Engineer: The surface this antibody Fv covers runs across basic loops, a stretch of strand and an acidic helix on a YlxR family protein from a Clostridiaceae bacterium.

The target sequence is MCAGCRERFEKTSMIRVARSPEGSAMYDPTKRITGRGAYLCYNRKCIDIARKRRALERALKVNIPDSLWEELGRALEEHTADEVIGSDCRSNTK

The starting design is VH: QVQLVQSGAEVKKPGASVKVSCKASGYTFINQVIGWFRQAPGQGLEWIGDIIIPYGYINYNEIFKGKATMTADTSTNTAYMELSSLRSEDTAVYYCSRLRPPSISDYWGQGTLVTVSS VL: DIQMTQRPDSLSASVGDRVTMSCKSSQSLYDSDLKKEMLTWYQQKPGQPPKLLIYWASNRASGVPDRFSGSGSGTDFTFTISSLQPEDIATYYCQNILGPSLTFGQGTKVEIK

In silico complex, binder last:
């Protein structure tokens, strides 16, 4: 379930944010960082909703720095620039 | 065009170290995962680890912890892997690869032959 | 670590033949959060790096010809070349991408009779 839009999507089309073993939040493109994870759609609106509602802070129980939100925005831009990606939230929000 | 260009072949003696470079071009290096693999002559592929850029977080194959070190320089779009305490069984072609989320190796470097011989 | 076993180790076939090979994992590669089979297939020609063919067990990568396909679930996976071509001479590897180690099968070498 996307932490932003609360819609159910395949998680392979989602951004993972992990709470590292050291207790900090980080973007996890590998989906293999050990620890609690939360998911967002590859969609600007979902990221913005999650930020406004502090959805990642609730899900991961840590502070989410502004730099991480900026990084998630870049991850979205890189994902949308690639030609071989599965479906995501953006196809549902047009 | 996405390209990963690796440093040239190396010949080393046992006990030495080697540092292999992997220069990325044709895409933004930030927020990328670079995986490192090896293939001994006539053998299959073995995953060494991967580095998440820019954090420097490394997912290791446990057998390479303490032997392999991975770094990246975002100013030059170059990833590095260093192997220490080389032995003859470390003779292999070493590959870098871009890992697409979650861990799909879609582009590979040309490979770097490291030969360890006395 | 998840062990990956490919069979056969090698095979010979004629141009135009249907070629099938298997990949078996020591535990399920299904990720219930991602709802995907976490398995990839690569082609490696002599003197070249591996090339991605199939991801998530059955999805063809961009630019990969339709004759290449993958199927299977859980612990049992199959890779098929529907009509073998001369340029398909290579070794084919499956890879576990569930982790925590990204383990490969030992490869299946395909040759032309």
């Amino acid at each position: 379930m996307c932490a932003g839009c609360r819609e159910r999507f395949e998680k392979t089309s989602m951004i993972r944010v992990a709470r590292s073993p050291e207790g900090s939040a980080m973007y996890d493109p590998t989906k293999r960082i050990t620890g609690r994870g939360a998911y967002l759609c590859y969609n600007r609106k979902c990221i913005d909703i999650a930020r406004k509602r502090r959805a990642l802070e609730r899900a991961l129980k840590v502070n989410i720095p502004d730099s991480l939100w900026e990084e998630l925005g870049r991850a979205l831009e890189e994902h949308t620039a690639d030609e071989v990606i599965g479906s995501d939230c953006r196809s549902n929000t047009k | 065009q996405v390209q990963l260009v690796q440093s040239g072949a190396e010949v080393k003696k046992p006990g030495a170290s080697v540092k292999v470079s992997c220069k990325a071009s044709g895409y933004t290096f930030i927020n990328q995962v670079i995986g490192w693999f090896r293939q001994a002559p006539g053998q299959g592929l073995e995953w060494i680890g991967d580095i998440i850029i820019p954090y420097g977080y490394i997912n290791y194959n446990e057998i390479f912890k303490g032997k392999a070190t991975m770094t990246a320089d975002t100013s030059t779009n170059t990833a590095y892997m260093e192997l220490s305490s080389l032995r003859s069984e470390d003779t292999a072609v070493y590959y870098c690869s871009r890992l697409r989320p979650p861990s799909i190796s879609d582009y590979w470097g040309q490979g770097t032959l490291v030969t360890v011989s006395s | 670590d998840i062990q990956m076993t490919q069979r056969p180790d090698s095979l010979s076939a004629s141009v135009g033949d249907r070629v099938t090979m298997s990949c078996k994992s020591s535990q399920s590669l299904y990720d219930s959060d991602l709802k995907k089979e976490m398995l990839t297939w690569y082609q490696q020609k002599p003197g070249q790096p591996p090339k991605l063919l199939i991801y998530w067990a059955s999805n063809r990568a961009s630019g990969v010809p339709d004759r290449f396909s993958g199927s299977g679930s859980g612990t049992d996976f199959t890779f098929t070349i529907s009509s073998l071509q001369p340029e398909d001479i290579a070794t084919y590897y499956c890879q576990n991408i569930l982790g925590p180690s990204l383990t490969f099968g030992q490869g299946t070498k395909v040759e032309i009779k």

Analyst: All structures and outcomes here are computed, and none is measured. Numbering runs sequentially along each chain, without an antibody scheme. Each variant is compared with the incumbent, the best design so far.

Engineer: What does light-chain Y55F do? This framework tyrosine has no steady target contact.

Analyst: It is predicted to be harmless, with no gain. Phenylalanine makes no steady contact either, so the hydroxyl seems dispensable. The starting design stays.

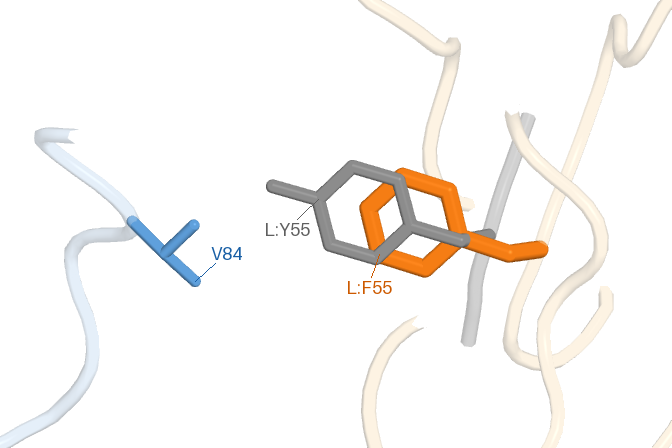
Light-chain Y55F near target V84, with the old side chain gray, the new one orange and target residues blue. Only one of the repeated predictions is pictured each time, with dashes for its possible hydrogen bonds; a bond that most other predictions lack is treated as absent in the text.

Engineer: How about heavy-chain P101W with light-chain L98D? The CDR-H3 proline rests on target P29, and the CDR-L3 leucine grazes target R32.

Analyst: The pair comes out level in the prediction and is not kept. Tryptophan reaches target T12, R16, T30, K31 and Y39, while aspartate finds no steady partner. Heavy-chain V33 and I52 lose some packing, which may offset the gains.

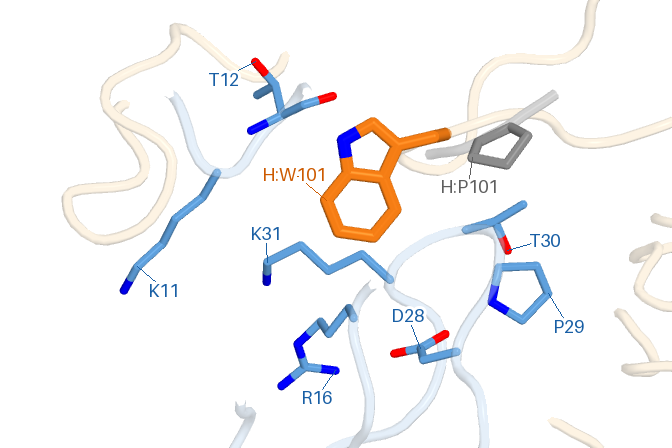
Heavy-chain P101W with target K11, T12, R16 and D28 through K31.

Engineer: And heavy-chain N59D, in CDR-H2, where asparagine hydrogen-bonds to target T30?

Analyst: That is predicted to be harmful, and no reliable pose emerges. Aspartate cannot donate a hydrogen bond as the amide can, which may matter here.

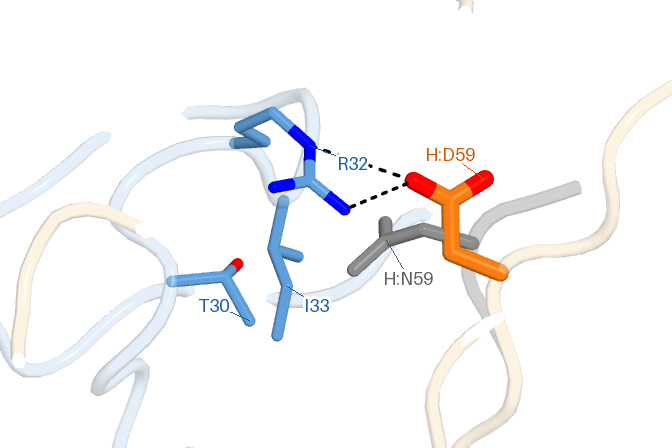
Heavy-chain N59D with target T30, R32 and I33.

Engineer: Heavy-chain S103 in CDR-H3 hydrogen-bonds to target R32 and the backbone of target T30. What about S103R?

Analyst: It comes out behind in the prediction, with its placement uncertain. A long side chain probably cannot reproduce serine's short-range bonds, and it brings positive charge near target R32.

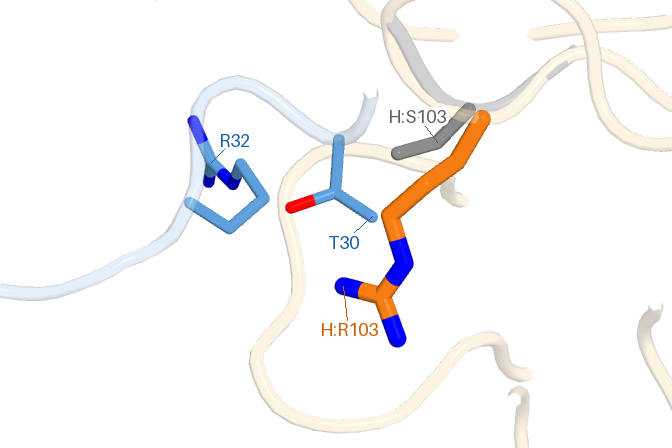
Heavy-chain S103R with target T30 and R32.

Engineer: Light-chain D33 in CDR-L1 forms a salt bridge with target K11. What happens with D33E?

Analyst: The substitution is predicted to be harmless but no better, so it is not adopted. The longer acid instead packs against and hydrogen-bonds to target Y39, apparently an even trade.

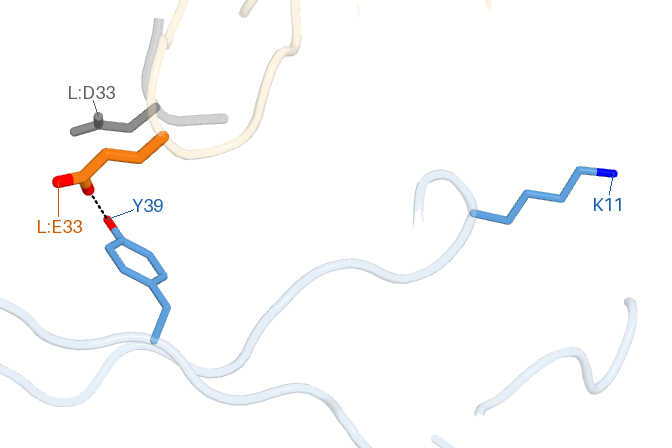
Light-chain D33E with target K11 and Y39.

Engineer: Heavy-chain D50 in CDR-H2 pairs with target R32 in a salt bridge. How does D50N fare?

Analyst: It falls behind in the prediction and yields no dependable pose. Asparagine keeps the size but drops the charge, suggesting that the charge pairing matters.

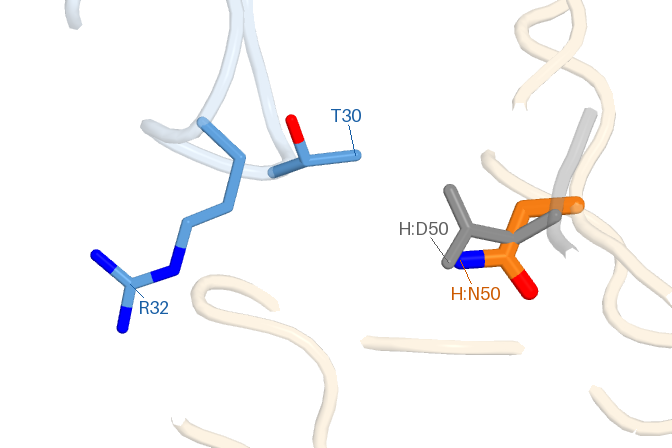
Heavy-chain D50N with target T30 and R32.

Engineer: What about heavy-chain N31F, in CDR-H1? Asparagine lies against target E71 and hydrogen-bonds to its backbone.

Analyst: This is predicted to be helpful and becomes the incumbent. Phenylalanine packs against target Y27 and E71, and the added aromatic surface plausibly outweighs the lost hydrogen bond. The light chain also shifts its contacts, with D33 giving up its salt bridge to target K11.

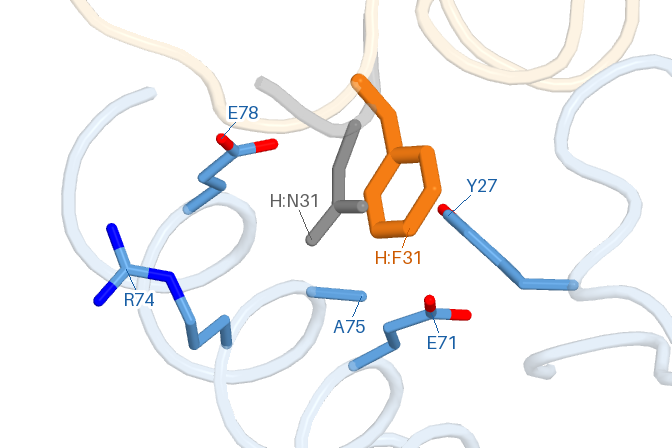
Heavy-chain N31F with target Y27, E71, R74, A75 and E78.

Engineer: Take heavy-chain S103I with light-chain D33L. The serine bonds to target T30 and R32, and the aspartate now rests on target Y39.

Analyst: Together they are predicted to be harmful, with no trustworthy pose. Both replace polar groups with hydrocarbon. Losing serine's hydrogen bonds is a plausible cause, but the effects cannot be separated.

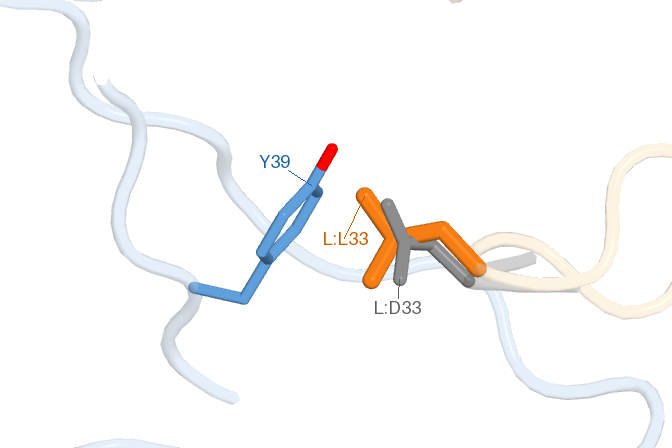
Light-chain D33L near target Y39, with the variant laid onto the earlier design's pose.

Engineer: And heavy-chain F31H with light-chain G99Y? The phenylalanine sits on target Y27 and E71, while the CDR-L3 glycine only brushes target R32.

Analyst: This variant comes out far behind in the prediction and cannot be placed reliably. Histidine may weaken the nonpolar packing, or tyrosine may not fit where glycine does.

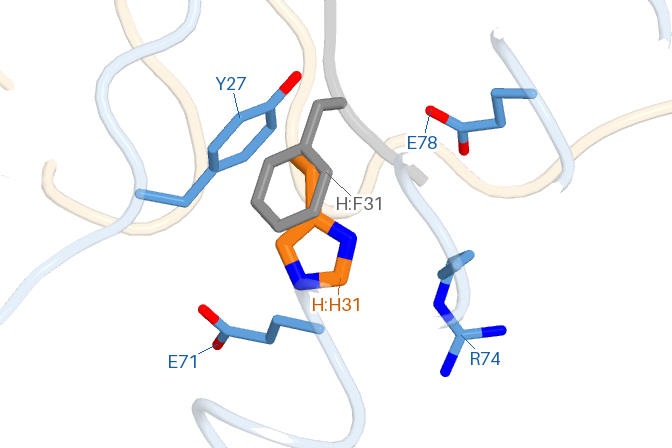
Heavy-chain F31H with target Y27, E71, R74 and E78.

Engineer: Heavy-chain Y57 in CDR-H2 covers target M26 and I33 and hydrogen-bonds to the backbone of target T34. What does Y57S do?

Analyst: It is predicted to be harmful. Serine hardly reaches M26 or I33, so that hydrophobic patch probably needs a larger cover. The salt bridge from heavy-chain R100 to target D82 also disappears.

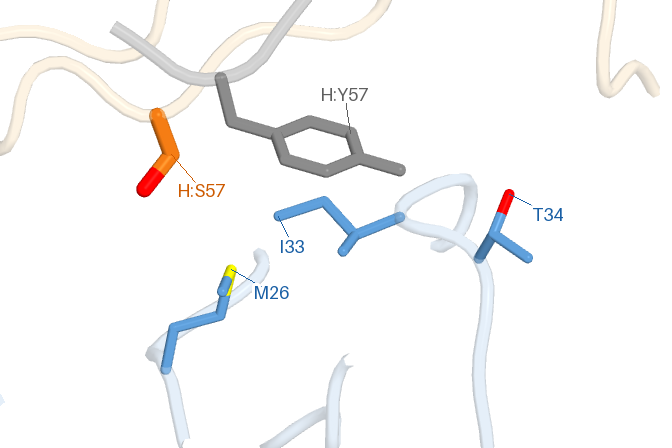
Heavy-chain Y57S with target M26, I33 and T34.

Engineer: What of light-chain K36I, in CDR-L1? The lysine lies against target K11 and hydrogen-bonds to its backbone.

Analyst: It comes out ahead in the prediction and joins heavy-chain N31F in the incumbent. Isoleucine still packs on target K11, probably benefiting from the removal of a like charge. Light-chain D31 gains a salt bridge to target K31, and light-chain L34 reaches target M14.

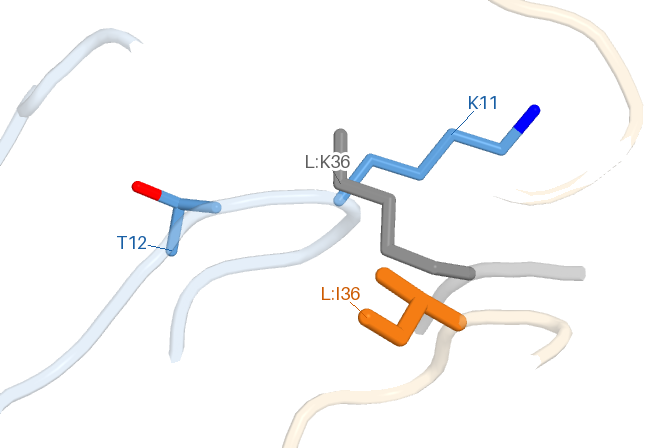
Light-chain K36I with target K11 and T12.

Engineer: How does light-chain D31A compare, given that CDR-L1 aspartate's salt bridge with target K31?

Analyst: The prediction puts it behind. Alanine makes no steady contact, and neighboring packing on target K11 and M14 is lost. The acid may both pair with the lysine and position the loop.

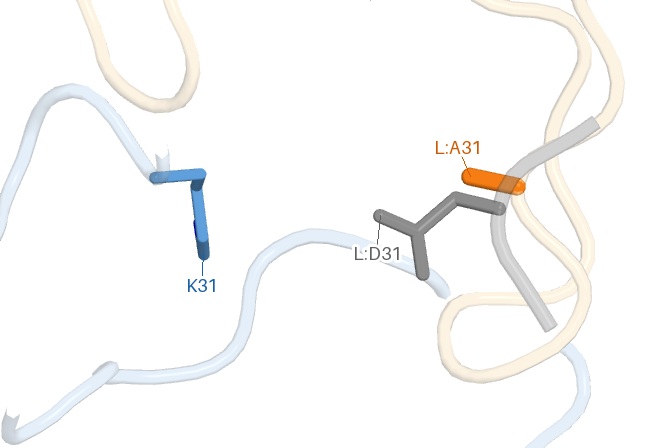
Light-chain D31A with target K31.

Engineer: Consider heavy-chain Q32K/L99D. The CDR-H1 glutamine has no steady contact in the incumbent, and the CDR-H3 leucine skims target R32.

Analyst: The pair is predicted to be very harmful. Lysine gains a salt bridge to target D82, but aspartate finds no steady partner, and heavy-chain S103 loses its bond to target T30. The new charges may disturb the loops, though neither can be singled out.

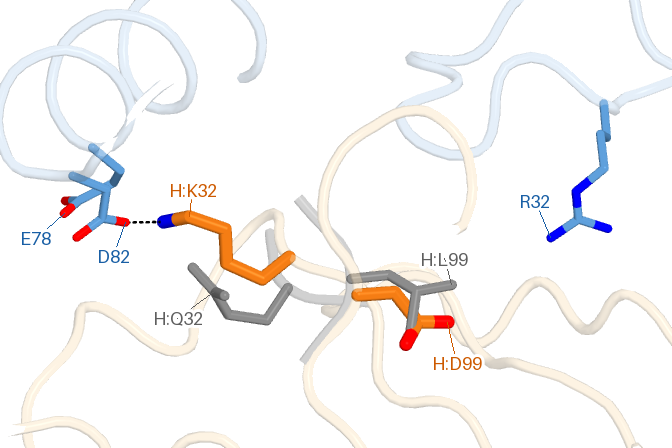
Heavy-chain Q32K/L99D with target R32, E78 and D82.

Engineer: What about heavy-chain Y55D/D106I? The CDR-H2 tyrosine packs on target M26, Y27 and E71, hydrogen-bonding to E71 and the Y27 backbone. The CDR-H3 aspartate sits near the like charge of target D82.

Analyst: It lands far behind in the prediction, without a credible pose. Replacing a well-connected ring with an acid beside target E71 looks costly, although D106I could contribute.

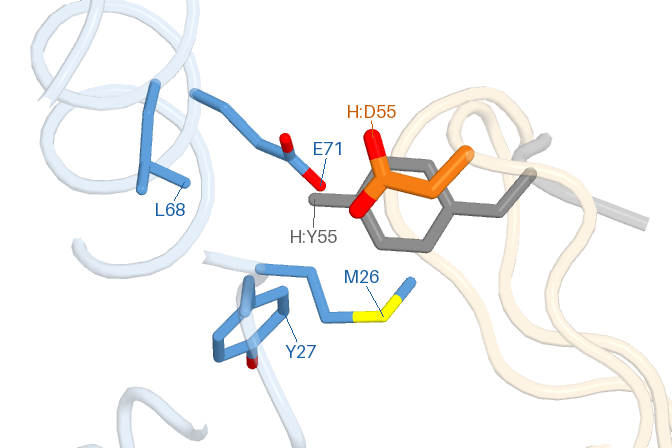
Heavy-chain Y55D with target M26, Y27, L68 and E71.

Engineer: And heavy-chain S103L, at the serine that bonds to target T30 and R32?

Analyst: This is predicted to be very harmful, and the pose is uncertain. Arginine, leucine and, in a pair, isoleucine all fare worse here, suggesting that the site needs a small polar side chain.

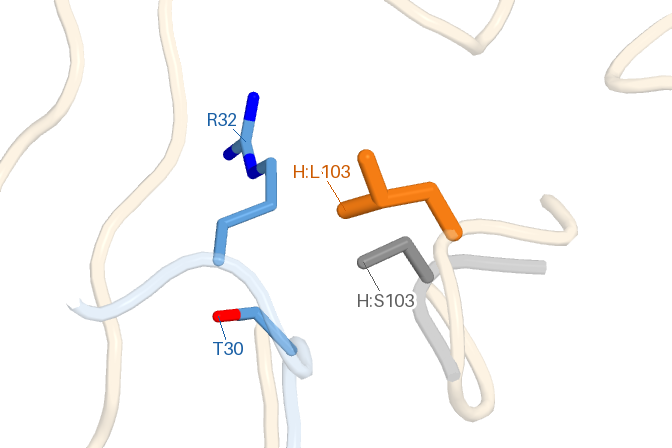
Heavy-chain S103L with target T30 and R32.

Engineer: How does heavy-chain I52W/D106G do? The CDR-H2 isoleucine nestles against target P29, T30 and I33, and the aspartate is still near target D82.

Analyst: It comes out far behind in the prediction, with no settled placement. Tryptophan may crowd the target loop, or glycine may loosen CDR-H3. Heavy-chain D106 changes only in pairs, so its own role remains unclear.

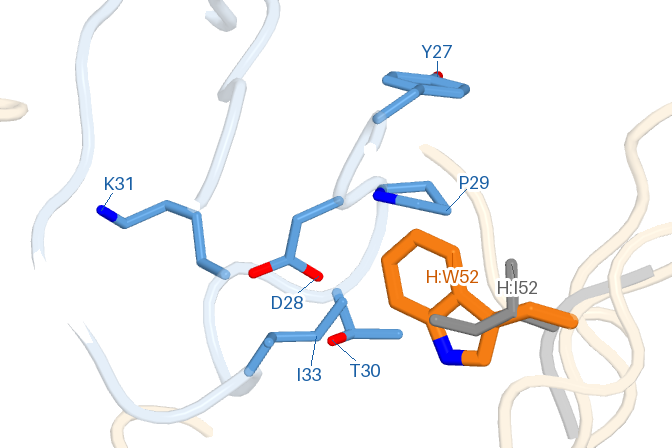
Heavy-chain I52W with target Y27 through K31 and I33, with the variant laid onto the earlier design's pose.

Engineer: What about heavy-chain I30F with light-chain K35G? The CDR-H1 isoleucine touches target R74, and the CDR-L1 lysine touches target E10.

Analyst: The pair is predicted to be very helpful and becomes the incumbent. Phenylalanine keeps the R74 contact, and its backbone hydrogen-bonds to target E78. Glycine forms a backbone-to-backbone hydrogen bond with target K11. A broader face against the helix and a more flexible, less positive CDR-L1 could each contribute.

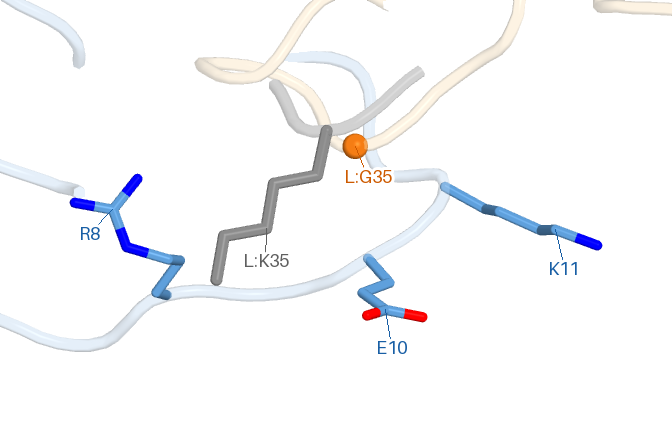
Light-chain K35G with target R8, E10 and K11.

Engineer: Which design is best overall?

Analyst: The one carrying heavy-chain I30F/N31F and light-chain K35G/K36I. It comes out far ahead of the start in the prediction, with moderate confidence in the modelled interface.

Its sequence is VH: QVQLVQSGAEVKKPGASVKVSCKASGYTFFFQVIGWFRQAPGQGLEWIGDIIIPYGYINYNEIFKGKATMTADTSTNTAYMELSSLRSEDTAVYYCSRLRPPSISDYWGQGTLVTVSS VL: DIQMTQRPDSLSASVGDRVTMSCKSSQSLYDSDLGIEMLTWYQQKPGQPPKLLIYWASNRASGVPDRFSGSGSGTDFTFTISSLQPEDIATYYCQNILGPSLTFGQGTKVEIK

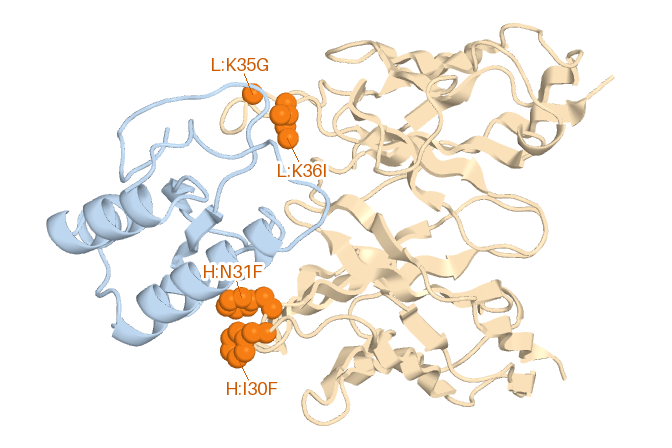
The whole final complex, with the target pale blue, the binder pale orange and side chains that differ from the start as orange spheres.

Engineer: So what does this target want from a binder?

Analyst: Around the target loop from P29 to I33, the predictions favor an acid at heavy-chain 50 for target R32, an acid at light-chain 31 for target K31, an amide at heavy-chain 59 and a small hydroxyl at heavy-chain 103.

They favor aromatics at heavy-chain 31, against target Y27 and the helix, and at heavy-chain 57, over target M26 and I33. Near target K11, they prefer isoleucine to lysine at light-chain 36. Paired substitutions give weaker support for heavy-chain F30, I52 and Y55, and for light-chain G35.

They argue against bulk at heavy-chain 103, an acid at heavy-chain 59, shrinking heavy-chain 57, and neutralizing the acids that face target K31 and R32.